# Designing a minibinder for a high-potential iron-sulfur protein

The target is a high-potential iron-sulfur protein from a Myxococcales bacterium.

Target sequence: MATVLIAPSALLGCGKKSLTCTDTAGLSADEVNMRTVLGYVDLSGDPAKPCSTCQLYKPAAPDQCGGCQIMKGPVHPAGTCKSWAKKA

Starting binder: SPDELIEIIERHAEELRRTGKGSEDIDDFISAIEALIEYYRKHHKSPKGRELIKELIRVLIKRAERLKKKYDNPVLDNFLKAFKELLRELN

All structures and outcomes here come from computed predictions, and no affinity has been measured.

## Binder helices 2 and 3

What does E24L/R66M do to the starting binder, whose E24 forms a salt bridge with target K49 near D46, and whose R66 grazes target K86, K87 and A88?

Predicted affinity decreases sharply, and the variant has no reliable placement on the target. Leucine cannot pair with a lysine's charge, which may contribute. The starting binder remains the parent, the best design so far, on which each variant is built and judged.

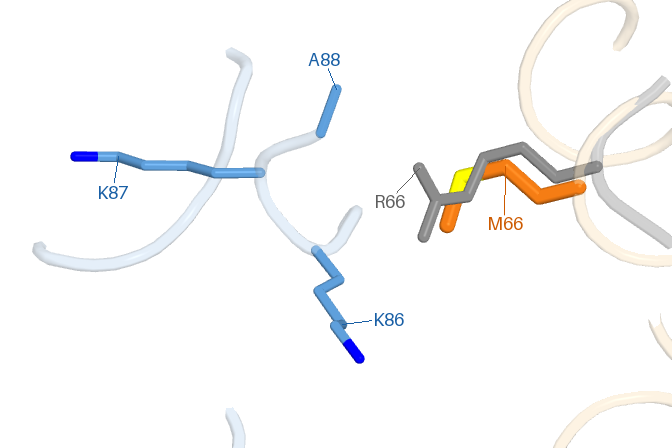
R66M beside target K86, K87 and A88, with the old side chain gray, the new one orange and target residues blue. Throughout, dashed lines are the polar contacts of just the one model drawn; some don't hold up in repeat predictions, and the text doesn't count them.

Binder Y39 hydrogen-bonds to the target's D30 backbone and rests on N33, M34 and V37. K48 and L52 lie against target D30 and E31, while R63 bonds to the S83 and W84 backbone. How does Y39I/K48N/L52V/R63W fare?

It is expected to be a far weaker binder, and its position is uncertain. Shortening three neighbors of D30 may leave that patch poorly covered.

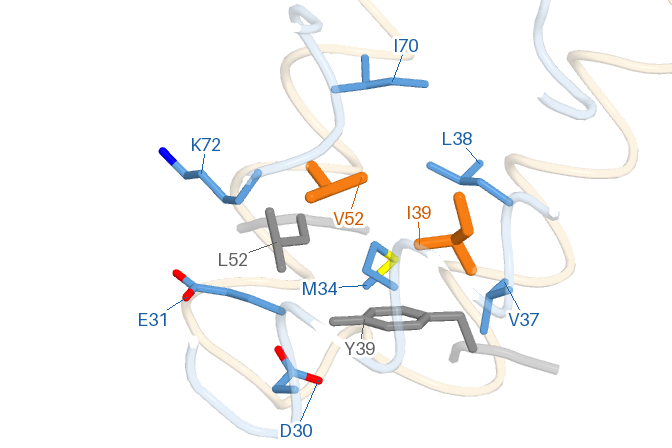
Y39I and L52V with target D30, E31, M34, V37, L38, I70 and K72.

What about E24L/E38K/E55K, which replaces the partner of target K49, a glutamate lying on target V37, and another brushing target Q69 and I70?

The combination is expected to hurt badly. No dependable complex emerges, perhaps because the binder becomes more positive opposite a lysine-rich surface.

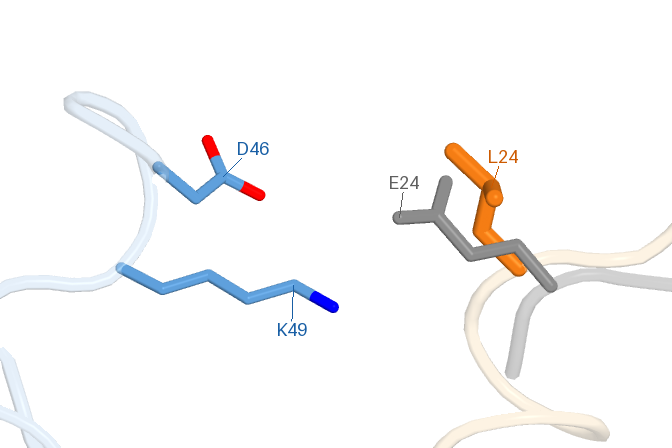
E24L near target D46 and K49.

## Around target M34, L38 and K49

Binder L56 sits on target M34 and L38, flanked by the lightly engaged E55 and the backbone-bonding R63. What follows from E55D/L56F/R63Q?

Predicted affinity decreases. F56 additionally reaches target I70, but D55 loses steady contact, Q63 gives up the backbone bonds, and binder A35 comes off target V37. These losses may outweigh the added packing.

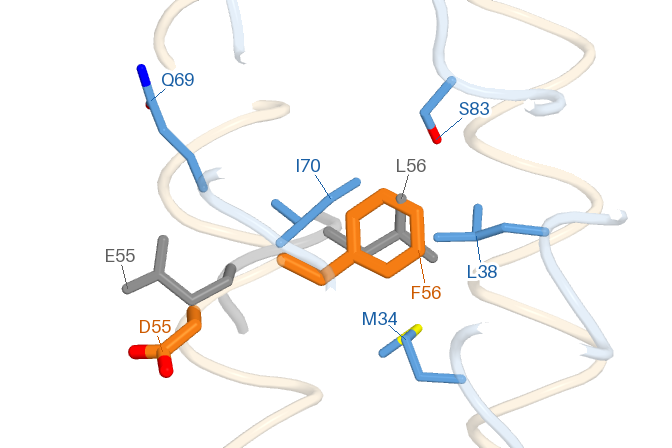
L56F and E55D with target M34, L38, Q69, I70 and S83.

Binder D28 also forms a salt bridge with target K49. What happens with D28M/E38K, which changes it along with the residue on target V37?

A much weaker binder is predicted, with no settled orientation. Methionine cannot keep the salt bridge, though the lysine could also be responsible.

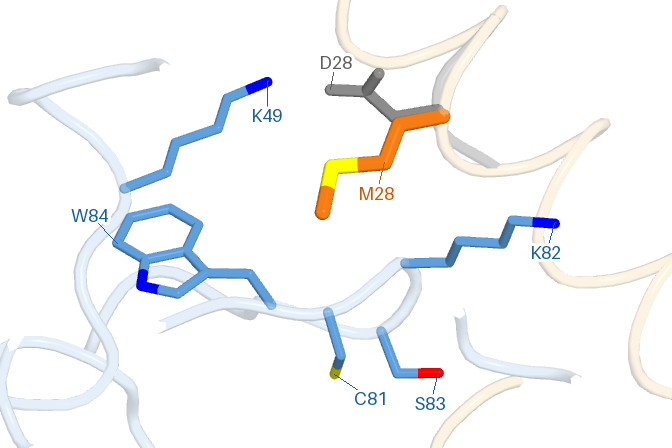
D28M, laid onto the parent's pose, with target K49 and C81 through W84.

How does D28N/Y39W/R63H compare, given that it alters the partners of target K49, the D30–V37 stretch and the S83–W84 backbone?

Predicted affinity falls steeply, leaving no trustworthy model of the complex. Asparagine lacks the charge, tryptophan the hydroxyl and histidine the reach of the old residues, and any of these could matter.

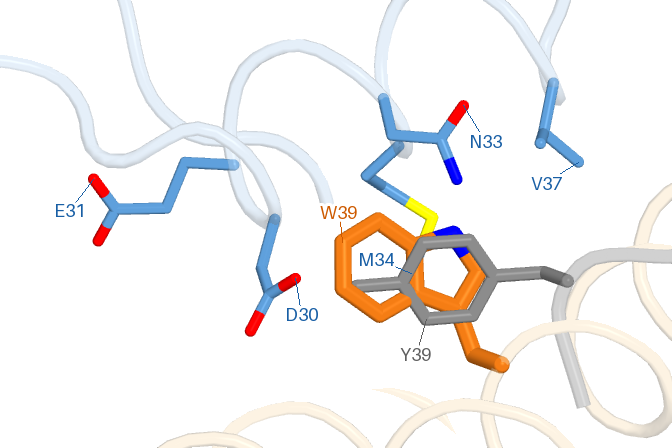
Y39W facing target D30, E31, N33, M34 and V37.

Binder K48 forms a salt bridge with target E31, and binder L56 covers target M34 and L38. What is the effect of K48R/L56M?

It is expected to hurt greatly, and the binder cannot be placed with confidence. Charge and hydrophobicity are both preserved, so side-chain shape may be the issue.

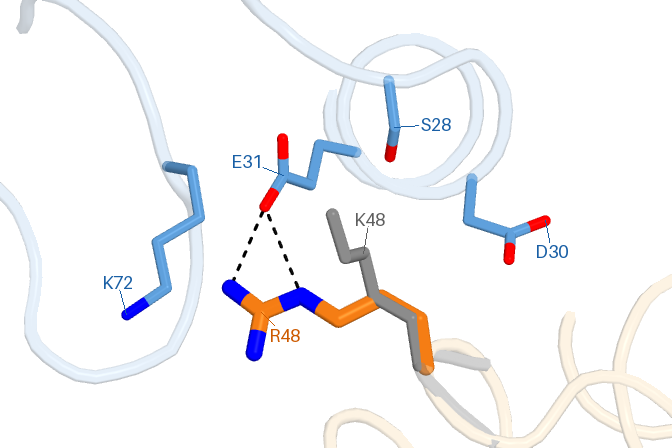
K48R near target S28, D30, E31 and K72.

In E7D/D25E/L56F/F79L, only binder L56, on target M34 and L38, starts with steady target contacts. Which way does the prediction move?

Predicted affinity increases, and this variant becomes the parent. F56 again extends to target I70, while E25 grazes target K86; D7 and L79 have no steady contact. Binder E55 gains a hydrogen bond to target Q69, and A32 meets target S83. The ring plausibly fills the hydrophobic patch better, although its effect is not isolated and it did not rescue E55D/R63Q.

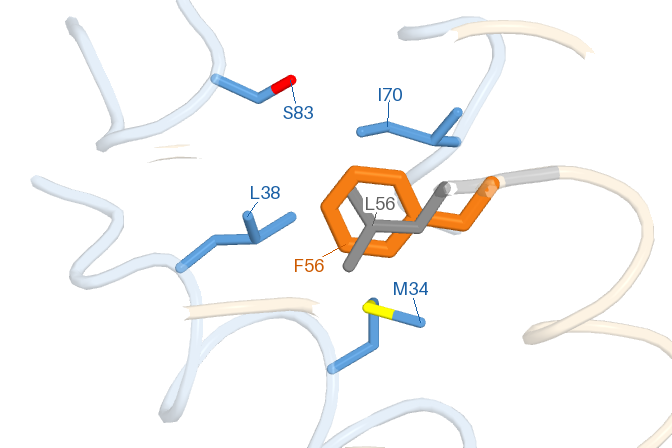
L56F among target M34, L38, I70 and S83.

## Target D30 and the neighboring loops

Binder A32 rests on target S83, while S46 and E55 hydrogen-bond to target D30 and Q69, respectively. What does A32M/S46V/E55G bring?

A large decrease in predicted affinity follows, with no convincing docked arrangement. Valine and glycine cannot make those side-chain bonds, and methionine may crowd the target loop.

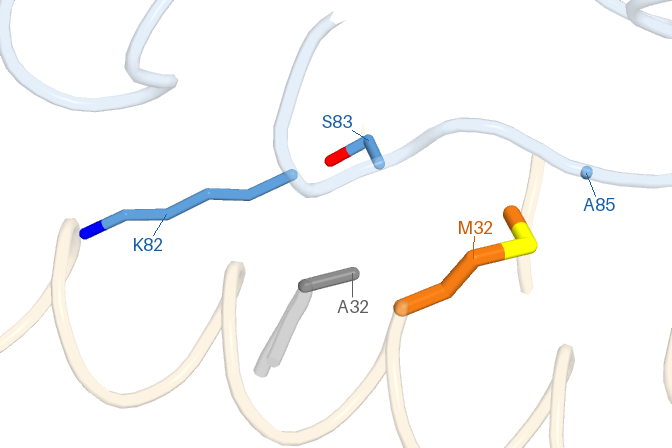
A32M beside target K82, S83 and A85.

How does E25D/D28Q/E55Q perform, changing the acids that face target K86, K49 and Q69?

It is expected to be a weaker binder. D25 loses steady contact, Q28 only skims target K49, K82 and W84, and Q55 no longer bonds to Q69. Both charge and reach may matter at these edges.

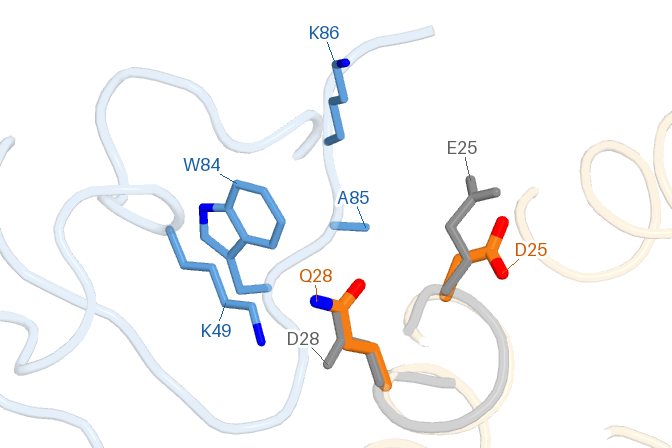
D28Q and E25D with target K49, W84, A85 and K86.

Binder E25 grazes target K86, E38 lies on target V37, and Y39 bonds to the target's D30 backbone. What comes of E25R/E38Y/Y39F?

Predicted affinity decreases substantially. Both new rings pack against the target, but F39 lacks the hydroxyl for the backbone bond, and R25 puts a positive charge near K86. The lost bond and the repulsion are both plausible causes.

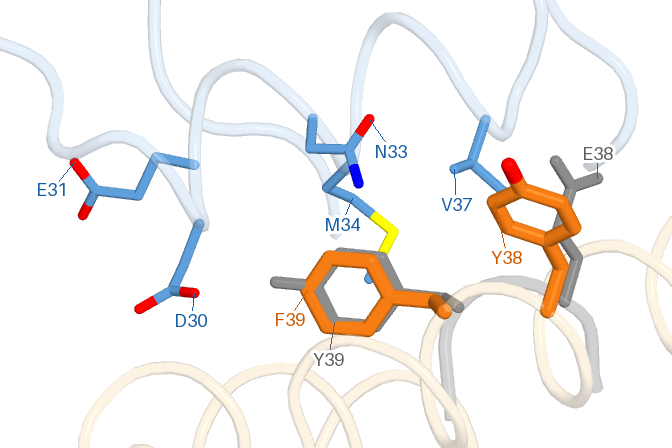
Y39F and E38Y against target D30, E31, N33, M34 and V37.

Binder H43 bonds to target D30 and N33; L52 touches target D30, E31 and K72; V59 touches target L56, Q69 and I70; and R63 engages target S83 through A85. What does H43Y/L52F/V59A/R63E do?

This set is expected to hurt severely, and no binding mode is well supported. Crowding at position 52, a gap at 59 or the charge reversal at 63 could each contribute.

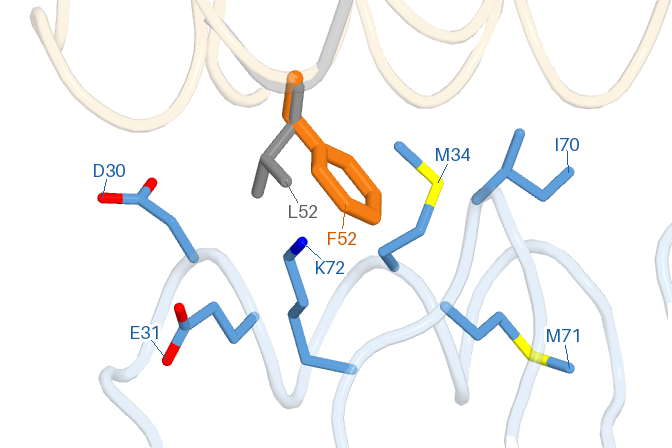
L52F, laid onto the parent's pose, with target D30, E31, M34, I70, M71 and K72.

And A13V/R63Q, which pairs a binder site lacking steady target contact with the arginine bonded to the target's S83–W84 backbone?

The pair is expected to help, and it is carried forward. V13 stays out of steady contact, and Q63 only brushes target L56 and A85. Binder S31 gains a bond to the target's K82 backbone, while H43 leaves target D30. These contacts do not clearly explain the gain, particularly as R63Q also appeared in a less favorable variant.

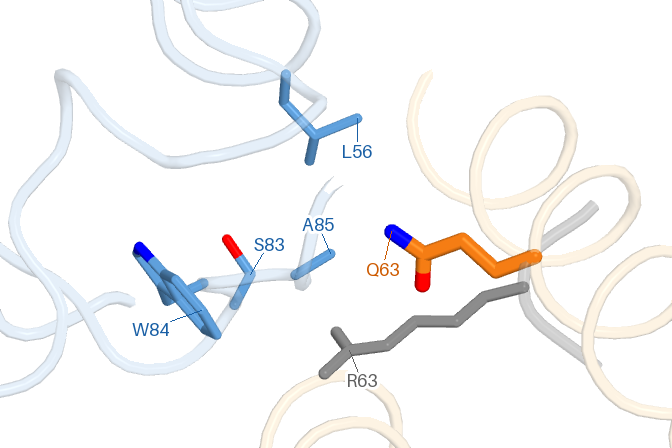
R63Q near target L56, S83, W84 and A85.

## Target N33, K72 and the C-terminal loop

Binder E24 and E55 now form salt bridges with target K49 and K72, respectively, while H43 touches target N33 and K48 touches D30. How does E24R/H43S/K48R/E55F turn out?

A far weaker binder is expected. S43 bonds to target D30, R48 pairs with E31 and F55 rests on I70. However, both original salt bridges vanish, R48 approaches the like-charged K72, and binder S31 and A32 release the target loop. The charge changes probably cost more than the new contacts return.

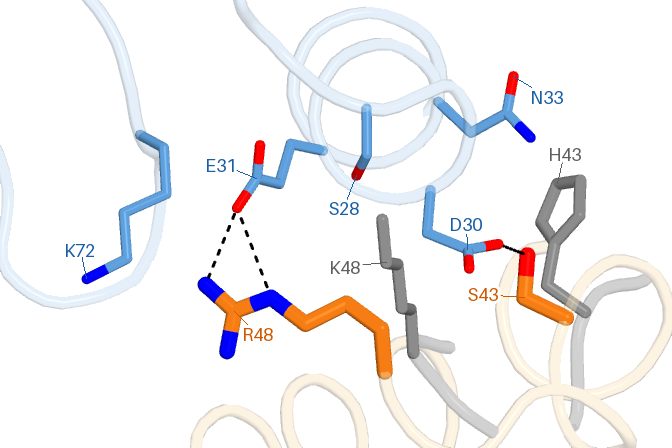
K48R and H43S with target S28, D30, E31, N33 and K72.

What results from H43Y/Q63R/R66Y, where the old binder residues touch target N33, graze target L56 and A85, and rest on target A88, respectively?

Predicted affinity increases, making this the new parent. The tyrosines keep the N33 and A88 contacts, while the restored R63 lies on A85 and bonds to the target's K86 backbone. That bond may help, but the substitutions cannot be credited separately. H43Y evidently can be accommodated, despite its earlier company.

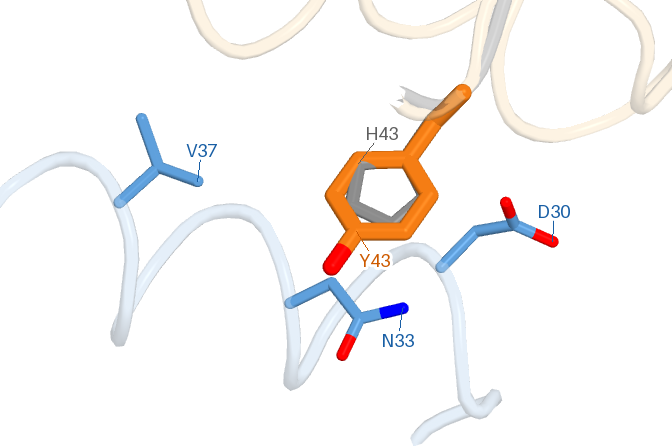
H43Y beside target D30, N33 and V37.

Binder E25 lies against target K86, R63 bonds to that residue's backbone, and Y39 spans target D30 to V37. What is predicted for E25D/Y39R/R63L?

Predicted affinity drops a long way, and the binder's placement becomes unreliable. Arginine probably suits target M34 and V37 poorly, and leucine cannot supply R63's bond.

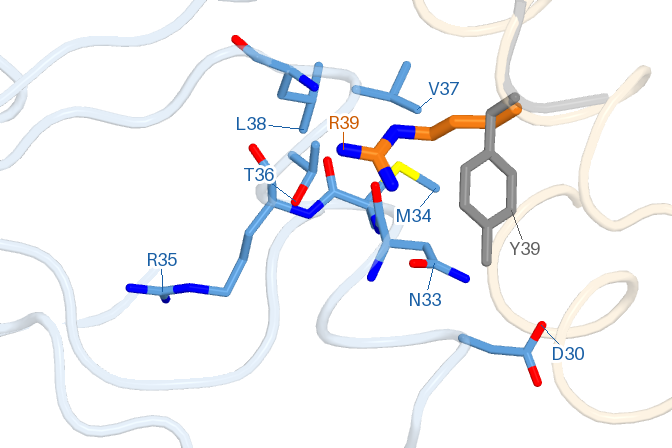
Y39R, laid onto the parent's pose, with target D30 and N33 through L38.

Binder S46 bonds to target D30; L52 covers target D30, E31 and K72; F56 covers target M34, L38 and I70; and Y66 meets target A88. Where does S46Q/L52A/F56Y/Y66F land?

It is expected to be a much weaker binder. Q46 loses the D30 bond, and A52 only grazes M34. Y56 bonds to target S83 but leaves M34, while F66 stays on A88. With the E55–K72 salt bridge also gone, a loosened central interface seems likely.

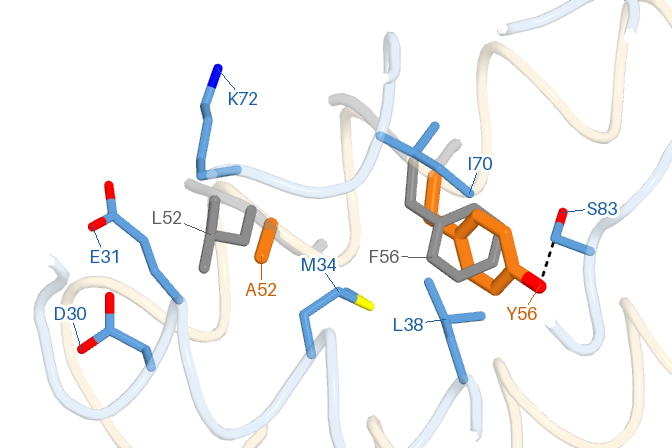
F56Y and L52A with target D30, E31, M34, L38, I70, K72 and S83.

What does Y43H/K48Q/Y66M do at the binder's contacts with target N33, D30 and A88?

It is expected to hurt considerably. H43 bonds to target D30 and N33, Q48 bonds to S28 and E31, and M66 keeps A88. Yet binder L52 and E55 lose target K72, and S31 loses its K82 backbone bond. The new hydrogen bonds apparently do not compensate.

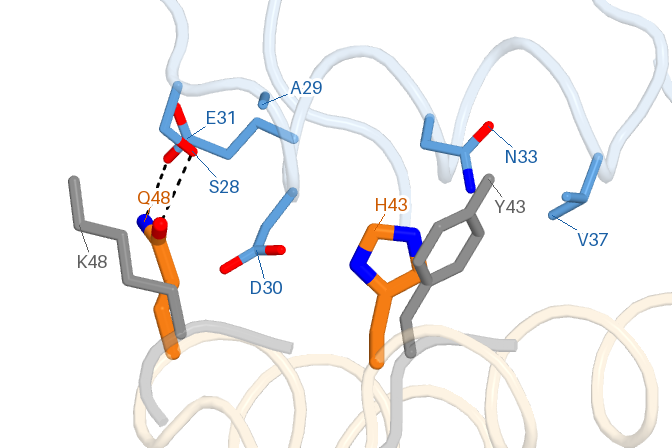
K48Q and Y43H with target S28 through E31, N33 and V37.

Binder A32 sits against target S83, and A35 lightly touches target V37 and L38. What is the outcome of A32K/A35R?

Predicted affinity decreases drastically, with no credible fit to the target. Long, positive side chains may lack room here, and target K82 could repel them.

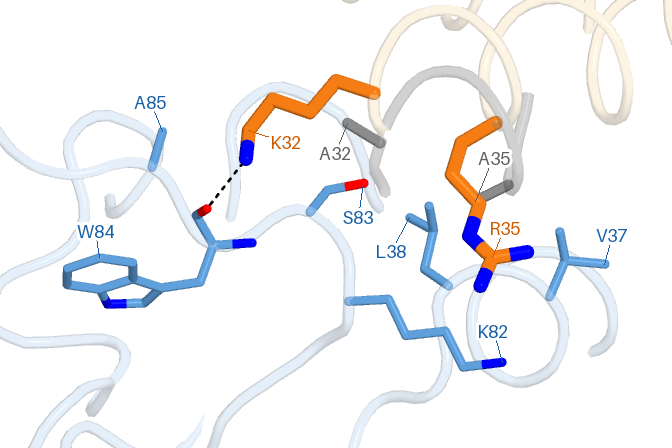
A32K and A35R facing target V37, L38 and K82 through A85.

## What the target wants from a binder

The best design overall is the H43Y/Q63R/R66Y variant, which differs from the start by E7D/A13V/D25E/H43Y/L56F/R66Y/F79L. It is expected to be a far stronger binder than the start, and its interface is modelled with confidence.

Final binder: SPDELIDIIERHVEELRRTGKGSEEIDDFISAIEALIEYYRKYHKSPKGRELIKEFIRVLIKRAEYLKKKYDNPVLDNLLKAFKELLRELN

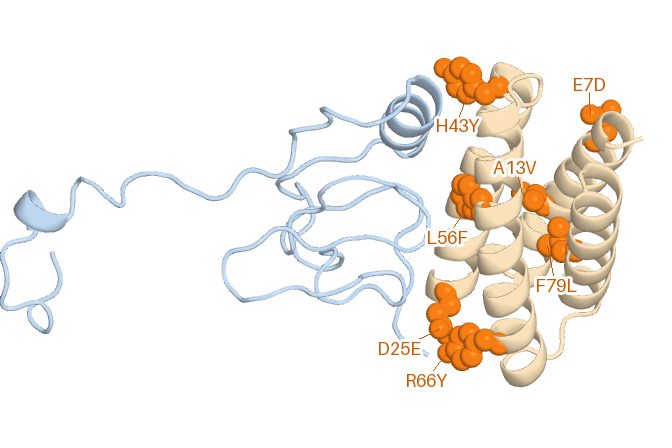
The whole final complex, with the target pale blue, the binder pale orange and side chains that differ from the start as orange spheres.

Because substitutions came in groups, individual preferences are inferences. The predictions favor a hydrophobic center, with binder F56 on target M34, L38 and I70, flanked by L52 and V59. Binder Y39 supplies both a ring for target M34 and V37 and a hydroxyl for the D30 backbone, while S46 and K48 also meet D30.

Around that center, they favor acids at binder 25, 28 and 55, facing target K86, K49 and K72, with glutamate also retained at 24 and 38. Binder S31 and a small A32 fit the target's K82–S83 loop. Tyrosines at 43 and 66 cover target N33 and A88, and R63 reaches the K86 backbone, although glutamine can also serve at 63.

The predictions argue against adding positive charge opposite the target's lysines, enlarging binder 32 and 35, replacing Y39 or L52, and gaining hydrogen bonds at the expense of the contacts with target K72 and K82.